Q: The target is CRISPR-associated protein Cas5 from Methanomicrobiales, possibly just one domain of it.

Target sequence: MNLLIISRPGVRIYHELRKSETAWYALRFYDPLETPIGIYISIGSLSAALSLASDLKYFIRKYGIDHFFEVKPGLFCTSAVAKSKYLTRDNASGKWPWKIYVQIDSNATINRYSTLPENGIIVVDGKTQGDYLIPVYCTEEEYVVFQYVF

Starting minibinder: SKDKLPAIVAVRDSDGEIRIFIVPFDKKDIDDAKDDDDKLKDKVKDLVIEKLKDPFKDKLAEGVKLDLIVSFIKDGDVKTVKIPLPN

In silico complex, binder last:
Amino acid sequence: MNLLIISRPGVRIYHELRKSETAWYALRFYDPLETPIGIYISIGSLSAALSLASDLKYFIRKYGIDHFFEVKPGLFCTSAVAKSKYLTRDNASGKWPWKIYVQIDSNATINRYSTLPENGIIVVDGKTQGDYLIPVYCTEEEYVVFQYVF
Amino acid sequence: SKDKLPAIVAVRDSDGEIRIFIVPFDKKDIDDAKDDDDKLKDKVKDLVIEKLKDPFKDKLAEGVKLDLIVSFIKDGDVKTVKIPLPN
Repeated sequence: MNLLIISRPGVRIYHELRKSETAWYALRFYDPLETPIGIYISIGSLSAALSLASDLKYFIRKYGIDHFFEVKPGLFCTSAVAKSKYLTRDNASGKWPWKIYVQIDSNATINRYSTLPENGIIVVDGKTQGDYLIPVYCTEEEYVVFQYVF
Repeated sequence: SKDKLPAIVAVRDSDGEIRIFIVPFDKKDIDDAKDDDDKLKDKVKDLVIEKLKDPFKDKLAEGVKLDLIVSFIKDGDVKTVKIPLPN
């Protein structure tokens, strides 16, 4: 179980958390890792991950764009889905009906799509590298809202 | 951490499914290749294949092909390695 927090443009959230005694104390039992798009925190359980996200909510709101829970390797979901017991009972291996694609470009601009965009995974030809496309399982309500976020 | 290099591994399979993995590499495992892009690519490829073979073993056994795009920060720059599987 892991927590991914996406940094705002021009922000290194790992650095901001390290500067805060309160935030860094909340991370004392974990080994947080700085990635190209934010901070990735390895956590032993889903309940601990949800609790940590709650403890860090001020910092996520101030320095982050969004945060997602990795419930299985490569399988990310929103906070609302992570709190749902259906993900664990209904074979989380891809039967969840609502999914968005979260694109993060090289300028740390975030876009959300209900369908896979043509520019998908990072283009390697040198002009558009740094783009990241994260499939995220979400609720139906979130799916509808995210169709028109721009 | 100071000892880890977290890489983002984007996986696209021949069925159209996409997954993202964050894979922490030990920096010592790639330090020997840091001055040679071809050696760096080969080392990263070996490390990624080792880390991801269990999550994808059933798909690979069924003949599903995977395109892996690995991204990480080195010396302030984003580095990218492309790995088709099976290779």

A: Every structure here is computed, and every effect on binding is a prediction from the modelled interface rather than a measurement.

Q: What does R to L at binder position 12 do?

A: R12 sits on strand 1, with no contacts to assign because the starting binder has no reliable placement on the target. Predicted binding is about unchanged, so the start remains the current lead. The leucine only grazes target I121, probably too little to anchor anything.

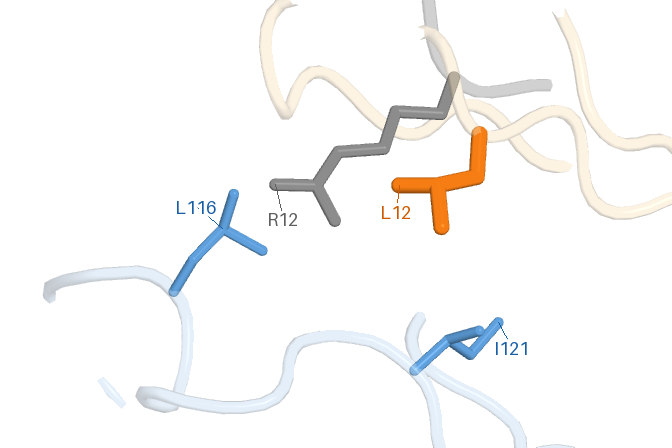
R to L at position 12, with the old side chain gray, the new one orange, and target L116 and I121 blue. Each close-up shows one of several predicted models, with close polar atoms joined by dashes; the description keeps to bonds found in a majority of the models.

Q: And A to Q at position 10?

A: This alanine, also on strand 1, likewise has no dependable contacts. The mutation is expected to help greatly, and the mutant becomes the current lead. Glutamine hydrogen-bonds to the backbone of target D131 and L133 and rests against Y132. Its reach and its amide group, both missing in alanine, probably help fix the binder in place.

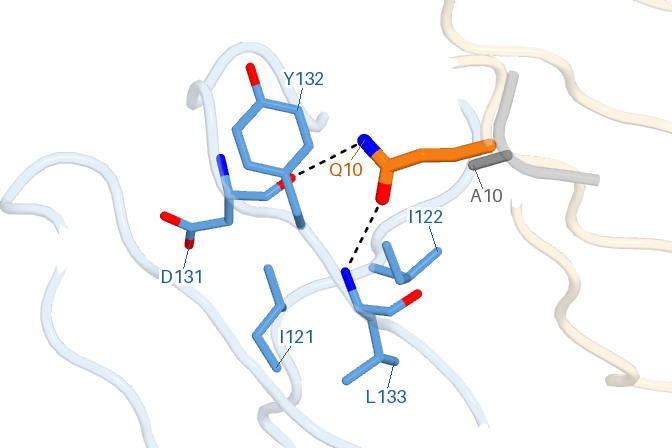
A to Q at position 10, with target I121, I122, D131, Y132 and L133.

Q: What about Q to V at position 10, R to M at position 12 and G to M at position 16 together?

A: Binder Q10 makes the contacts just described, R12 has no lasting partner, and G16 on strand 2 brushes target L116. The combination is expected to hurt badly and is dropped. The binder no longer docks convincingly. Losing the glutamine's hydrogen bonds is a plausible cause, though the methionines could share the blame.

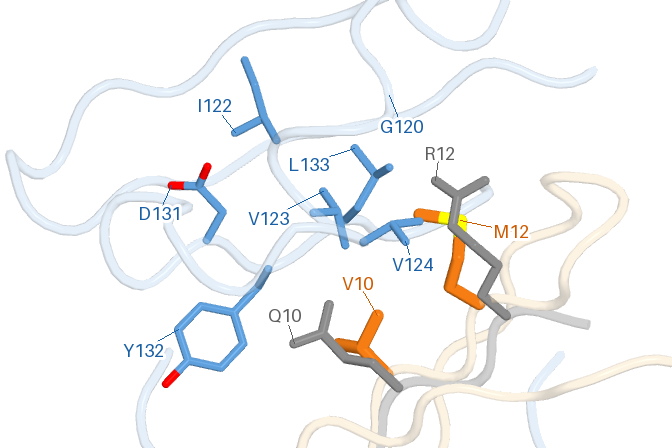
Q to V at position 10 and R to M at position 12, with target residues including I122, D131, Y132 and L133.

Q: How does D to K at position 38 fare?

A: D38 lies on the binder's helix 2 and makes no consistent target contact. The charge reversal is expected to be neutral and is not kept. Lysine finds no partner either. Elsewhere, binder K82 gains a hydrogen bond to the backbone of target V124, without evident benefit.

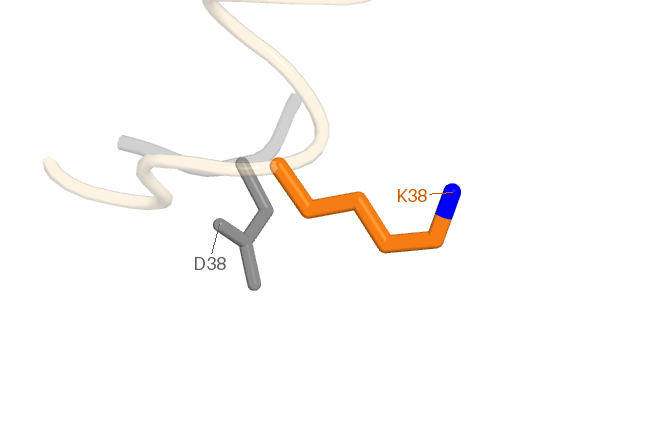
D to K at position 38, with no target residue near enough to be drawn.

Q: What happens with S to D at position 71?

A: This serine on strand 3 lies against target Y132. Little change in binding is expected, so the current lead stands. Aspartate hydrogen-bonds to that tyrosine, and binder I20 now touches it too, but binder Q10 loses its bond to the backbone of target L133. The gains and the loss may cancel.

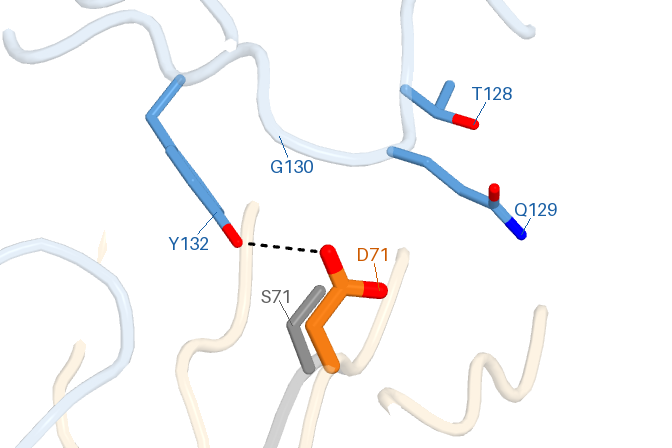
S to D at position 71, with target T128, Q129, G130 and Y132.

Q: And P to N at position 6?

A: The proline, on strand 1, nestles against target L33 and T35. Replacing it is expected to hurt severely, so it stays. Asparagine keeps the contact with L33 but not T35. Proline's compact nonpolar ring probably fits this surface better than a polar amide, and its rigidity may also matter.

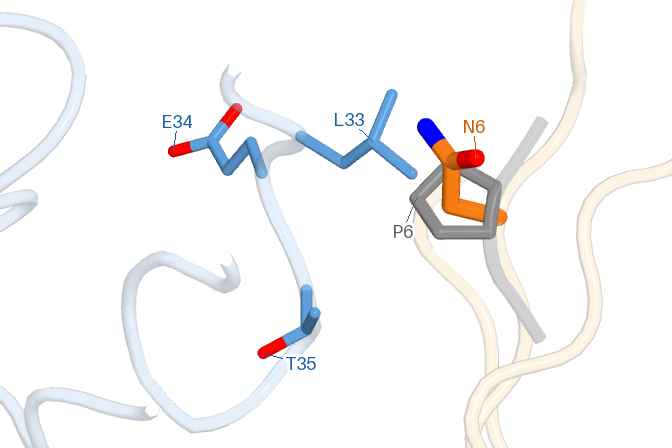
P to N at position 6, with target L33, E34 and T35.

Q: What comes of R to L at position 12, I to T at position 20 and D to H at position 67?

A: Of these, only I20 on strand 2 steadily engages the target, at F76 and I134. The mutant is expected to bind about as well as the current lead and is set aside. Binder L12 meets target I121 and I122, while H67 stays unengaged. Binder T20 keeps target I134 and trades F76 for a hydrogen bond to the L133 backbone. Binder I18 also loses target L116, so contacts seem exchanged for no net gain.

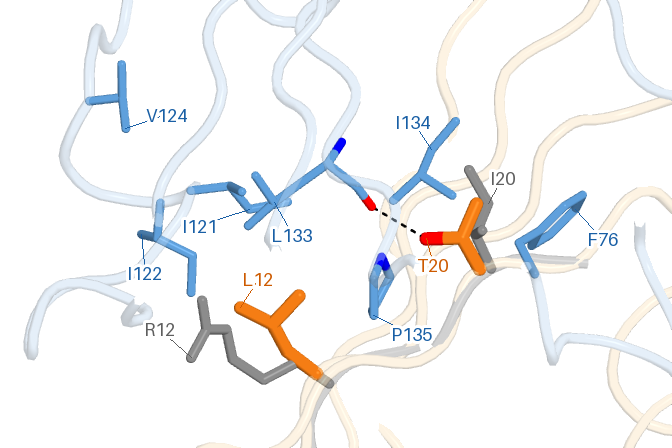
I to T at position 20 and R to L at position 12, with target residues including F76, I121, I122, L133 and I134.

Q: What about I to T at position 22?

A: I22 on strand 2 sits against target T35, Y40 and F76. This mutation is expected to hurt a great deal and is rejected. The binder's placement becomes uncertain, leaving no new contacts to read. Threonine is smaller and more polar, and probably cannot cover this largely aromatic patch.

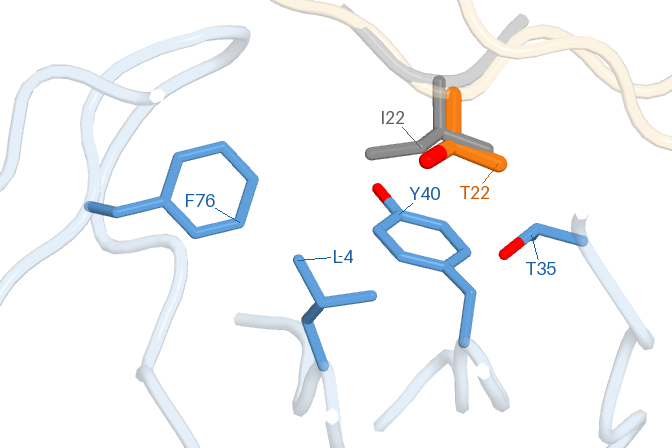
I to T at position 22, with target L4, T35, Y40 and F76.

Q: And R to K at position 12 with E to T at position 17?

A: Neither binder R12 nor E17, on strand 2, has a stable partner on the target. The pair is expected to make no real difference and is left out. The lysine just skims target G120 and the threonine holds no contact, which suggests both are peripheral.

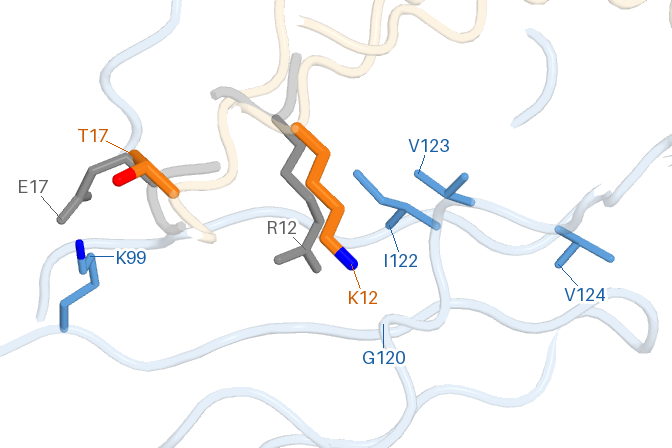
R to K at position 12 and E to T at position 17, with target K99, G120, I122, V123 and V124.

Q: How does I to F at position 18 turn out?

A: I18 on strand 2 touches target L116, L133 and P135. Phenylalanine is expected to help, and it joins Q10 in the current lead. The ring keeps those contacts and also reaches target I121, so it probably fills this hydrophobic patch more completely.

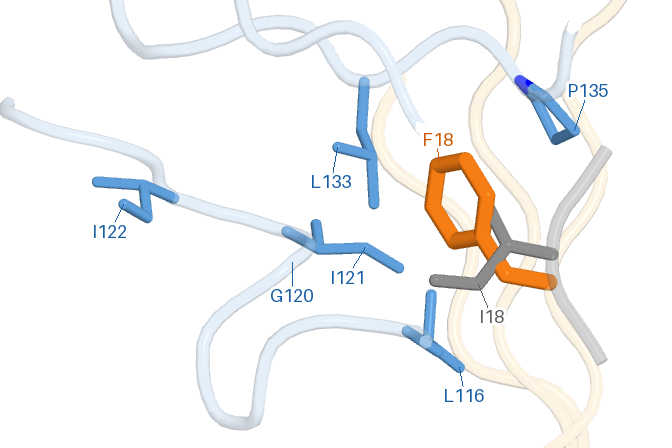
I to F at position 18, with target residues including L116, I121, L133 and P135.

Q: What do R to N at position 19 and P to I at position 24 do?

A: Both are on strand 2, where R19 hydrogen-bonds to the backbone of target P73 and P24 scarcely reaches target L33. Together they are expected to help, and both are carried forward. Asparagine gives up the hydrogen bond, while isoleucine settles against L33. Binder F18 also gains target I122, and binder I69 gains target V124. Better nonpolar packing may explain the gain, but neither mutation can be credited separately.

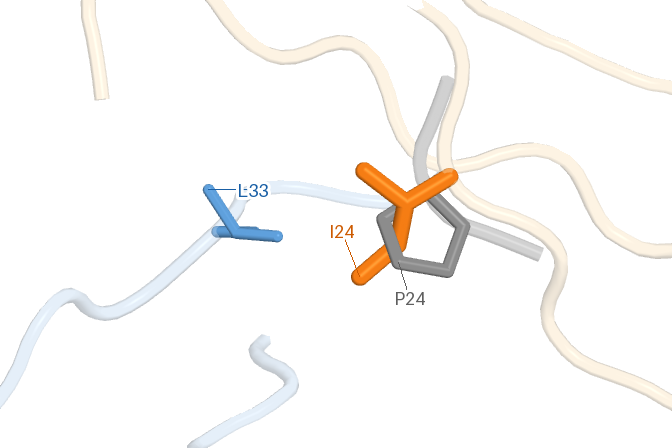
P to I at position 24, with target L33.

Q: And K to Y at position 82?

A: K82 on strand 4 makes only glancing contact with target V124 and G126. The expected effect is neutral, so the current lead is unchanged. Tyrosine leans on V124, but binder I69 loses that same residue and binder F18 loses target I122. This looks like packing being redistributed.

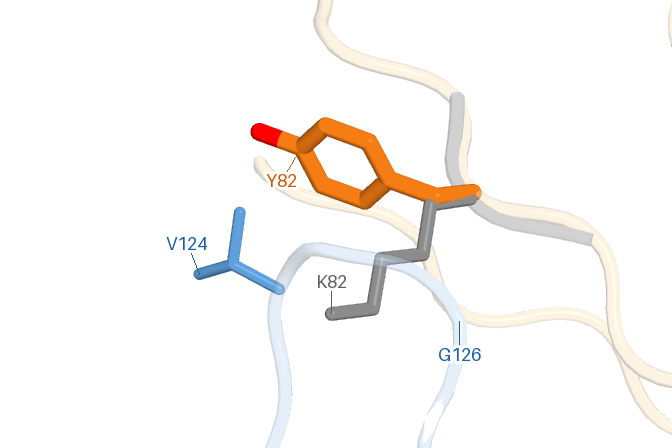
K to Y at position 82, with target V124 and G126.

Q: What about K to R at position 4?

A: This lysine on strand 1 lies along target L33. Arginine is expected neither to help nor to hurt, and is not adopted. It keeps L33 and forms a salt bridge with target D31. Binder R12 gains a hydrogen bond to the backbone of target P117, binder F18 picks up contact with target I121, and binder I69 loses target V124. The contacts don't explain why the additions bring no benefit.

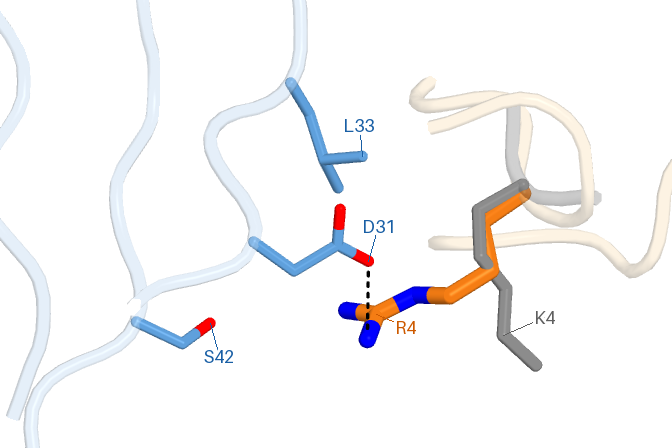
K to R at position 4, with target D31, L33 and S42.

Q: What happens with I to T at position 20, I to V at position 49 and K to Y at position 82?

A: Binder I20 touches target F76 and I134, binder K82 grazes target V124 and G126, and I49 on the binder's helix 2 has no regular contact. The set is expected to help, and all three enter the current lead. Threonine hydrogen-bonds to the backbone of target L133 and keeps I134, tyrosine rests on target V123, and valine stays unengaged. Binder F18 loses target I122, and binder I69 loses target V124. Y82 is neutral alone and T20 appears in an earlier neutral mutant, so the gain may depend on the combination, or on an effect of V49 within the binder.

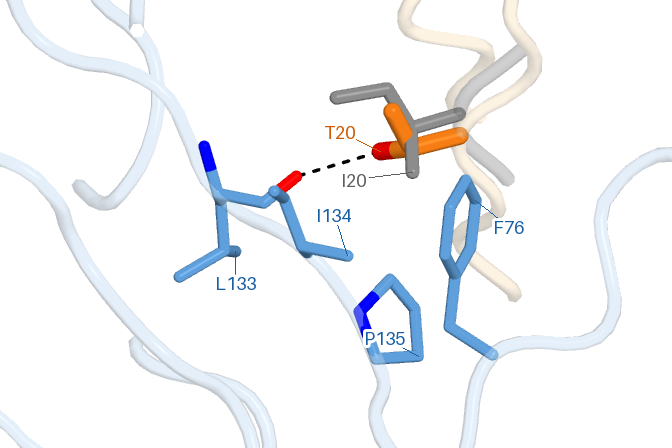
I to T at position 20, with target F76, L133, I134 and P135.

Q: How does I to E at position 22 fare?

A: In the current lead, I22 contacts target L4, Y40 and F76. Glutamate is expected to hurt sharply and is discarded. It retains only Y40, and binder I8 slips off target T35. Burying a charge among nonpolar side chains is probably costly, in line with the poor showing of threonine here.

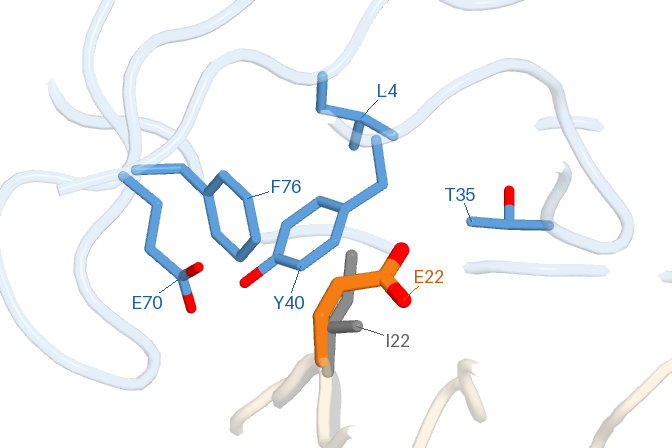
I to E at position 22, with target L4, T35, Y40, E70 and F76.

Q: And S to N at position 1, T to V at position 20 and I to L at position 22?

A: S1, in the binder's opening loop, hydrogen-bonds to target D31. The threonine engages target I134 and the L133 backbone, and the isoleucine meets target L4, Y40 and F76. This mutant is expected to hurt, so the current lead holds. Asparagine adds packing and a backbone hydrogen bond with D31. Valine, lacking a hydroxyl, loses the L133 bond and shifts to target P135, while leucine misses L4. The losses on strand 2 may outweigh the gain at the tip, though their shares are unknown.

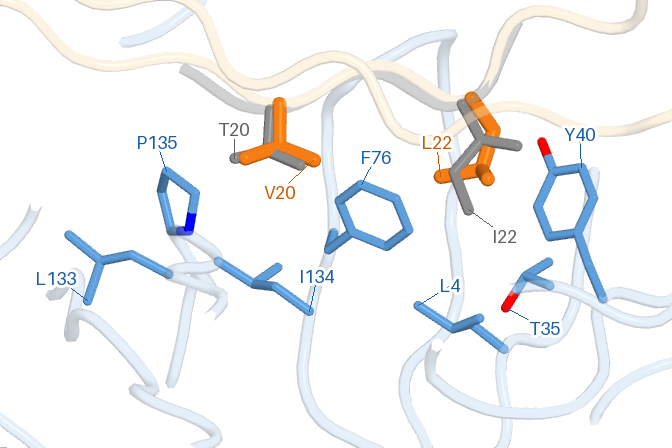
T to V at position 20 and I to L at position 22, with target residues including L4, Y40, F76, L133 and P135.

Q: What does I to L at position 24 do?

A: Binder I24 rests on target L33. Binding is expected to stay much the same, and isoleucine is retained. Leucine touches target Y40 as well as L33, while binder K4 loses a salt bridge that it makes with target D31 in the current lead. Either hydrophobic shape seems to fit.

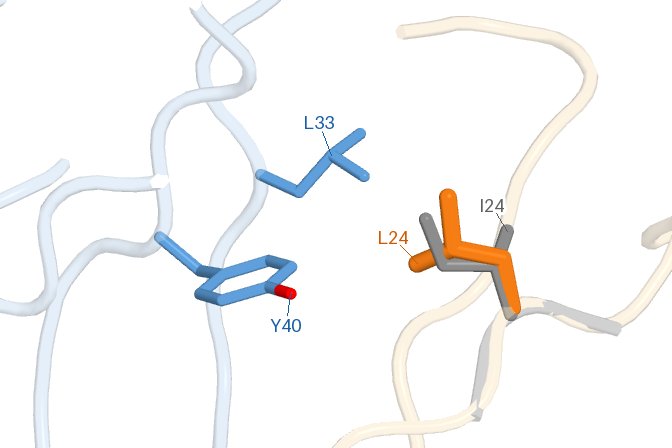
I to L at position 24, with target L33 and Y40.

Q: What about I to E at position 8?

A: I8 on strand 1 is tucked among target T35, P36, I37 and Y132. The mutation is expected to hurt and is not kept. Glutamate preserves those contacts and adds hydrogen bonds to T35, Y132 and the I37 backbone, while binder S71 loses touch with Y132. The new bonds probably fail to repay the cost of stripping water from a charged group.

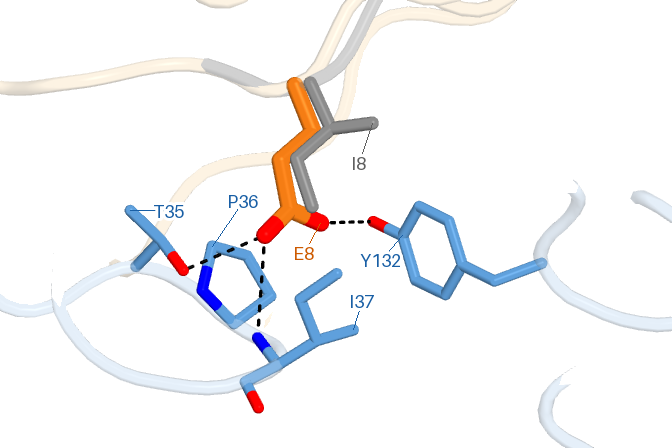
I to E at position 8, with target T35, P36, I37 and Y132.

Q: Which design comes out best overall?

A: It is the mutant carrying Q10, F18, N19, T20, I24, V49 and Y82. Its interface is modelled with confidence, and it is expected to bind far better than the start.

Final sequence: SKDKLPAIVQVRDSDGEFNTFIVIFDKKDIDDAKDDDDKLKDKVKDLVVEKLKDPFKDKLAEGVKLDLIVSFIKDGDVKTVYIPLPN

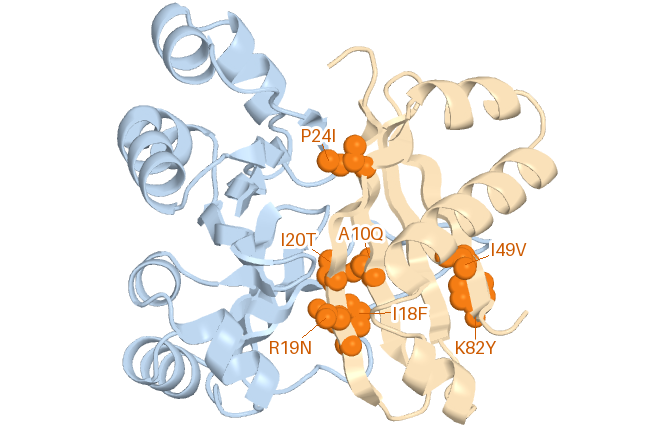
The whole final complex, with the target pale blue, the binder pale orange, and side chains that differ from the start as orange spheres.

Q: So what does this target want from a binder?

A: The predictions favor a mostly hydrophobic face on binder strands 1 and 2. Proline at 6 covers target L33 and T35, and isoleucine at 8 sits between target T35 to I37 and Y132. Phenylalanine at 18 spans target L116, I121, L133 and P135, while isoleucine at 22 meets target L4, Y40 and F76. At 24, isoleucine or leucine suits target L33.

They also favor uncharged polar side chains that reach the target backbone around L133. Glutamine at 10 is the clearest case, whereas threonine at 20 and the nearby packing of tyrosine at 82 on target V123 are supported only in combination.

They argue against polar or charged replacements at binder positions 6, 8 and 22, even when these add hydrogen bonds. The substitutions tried at binder positions 4, 12, 17, 38, 67 and 71 bring no predicted gain, so an extra contact alone is not enough reason to keep a mutation.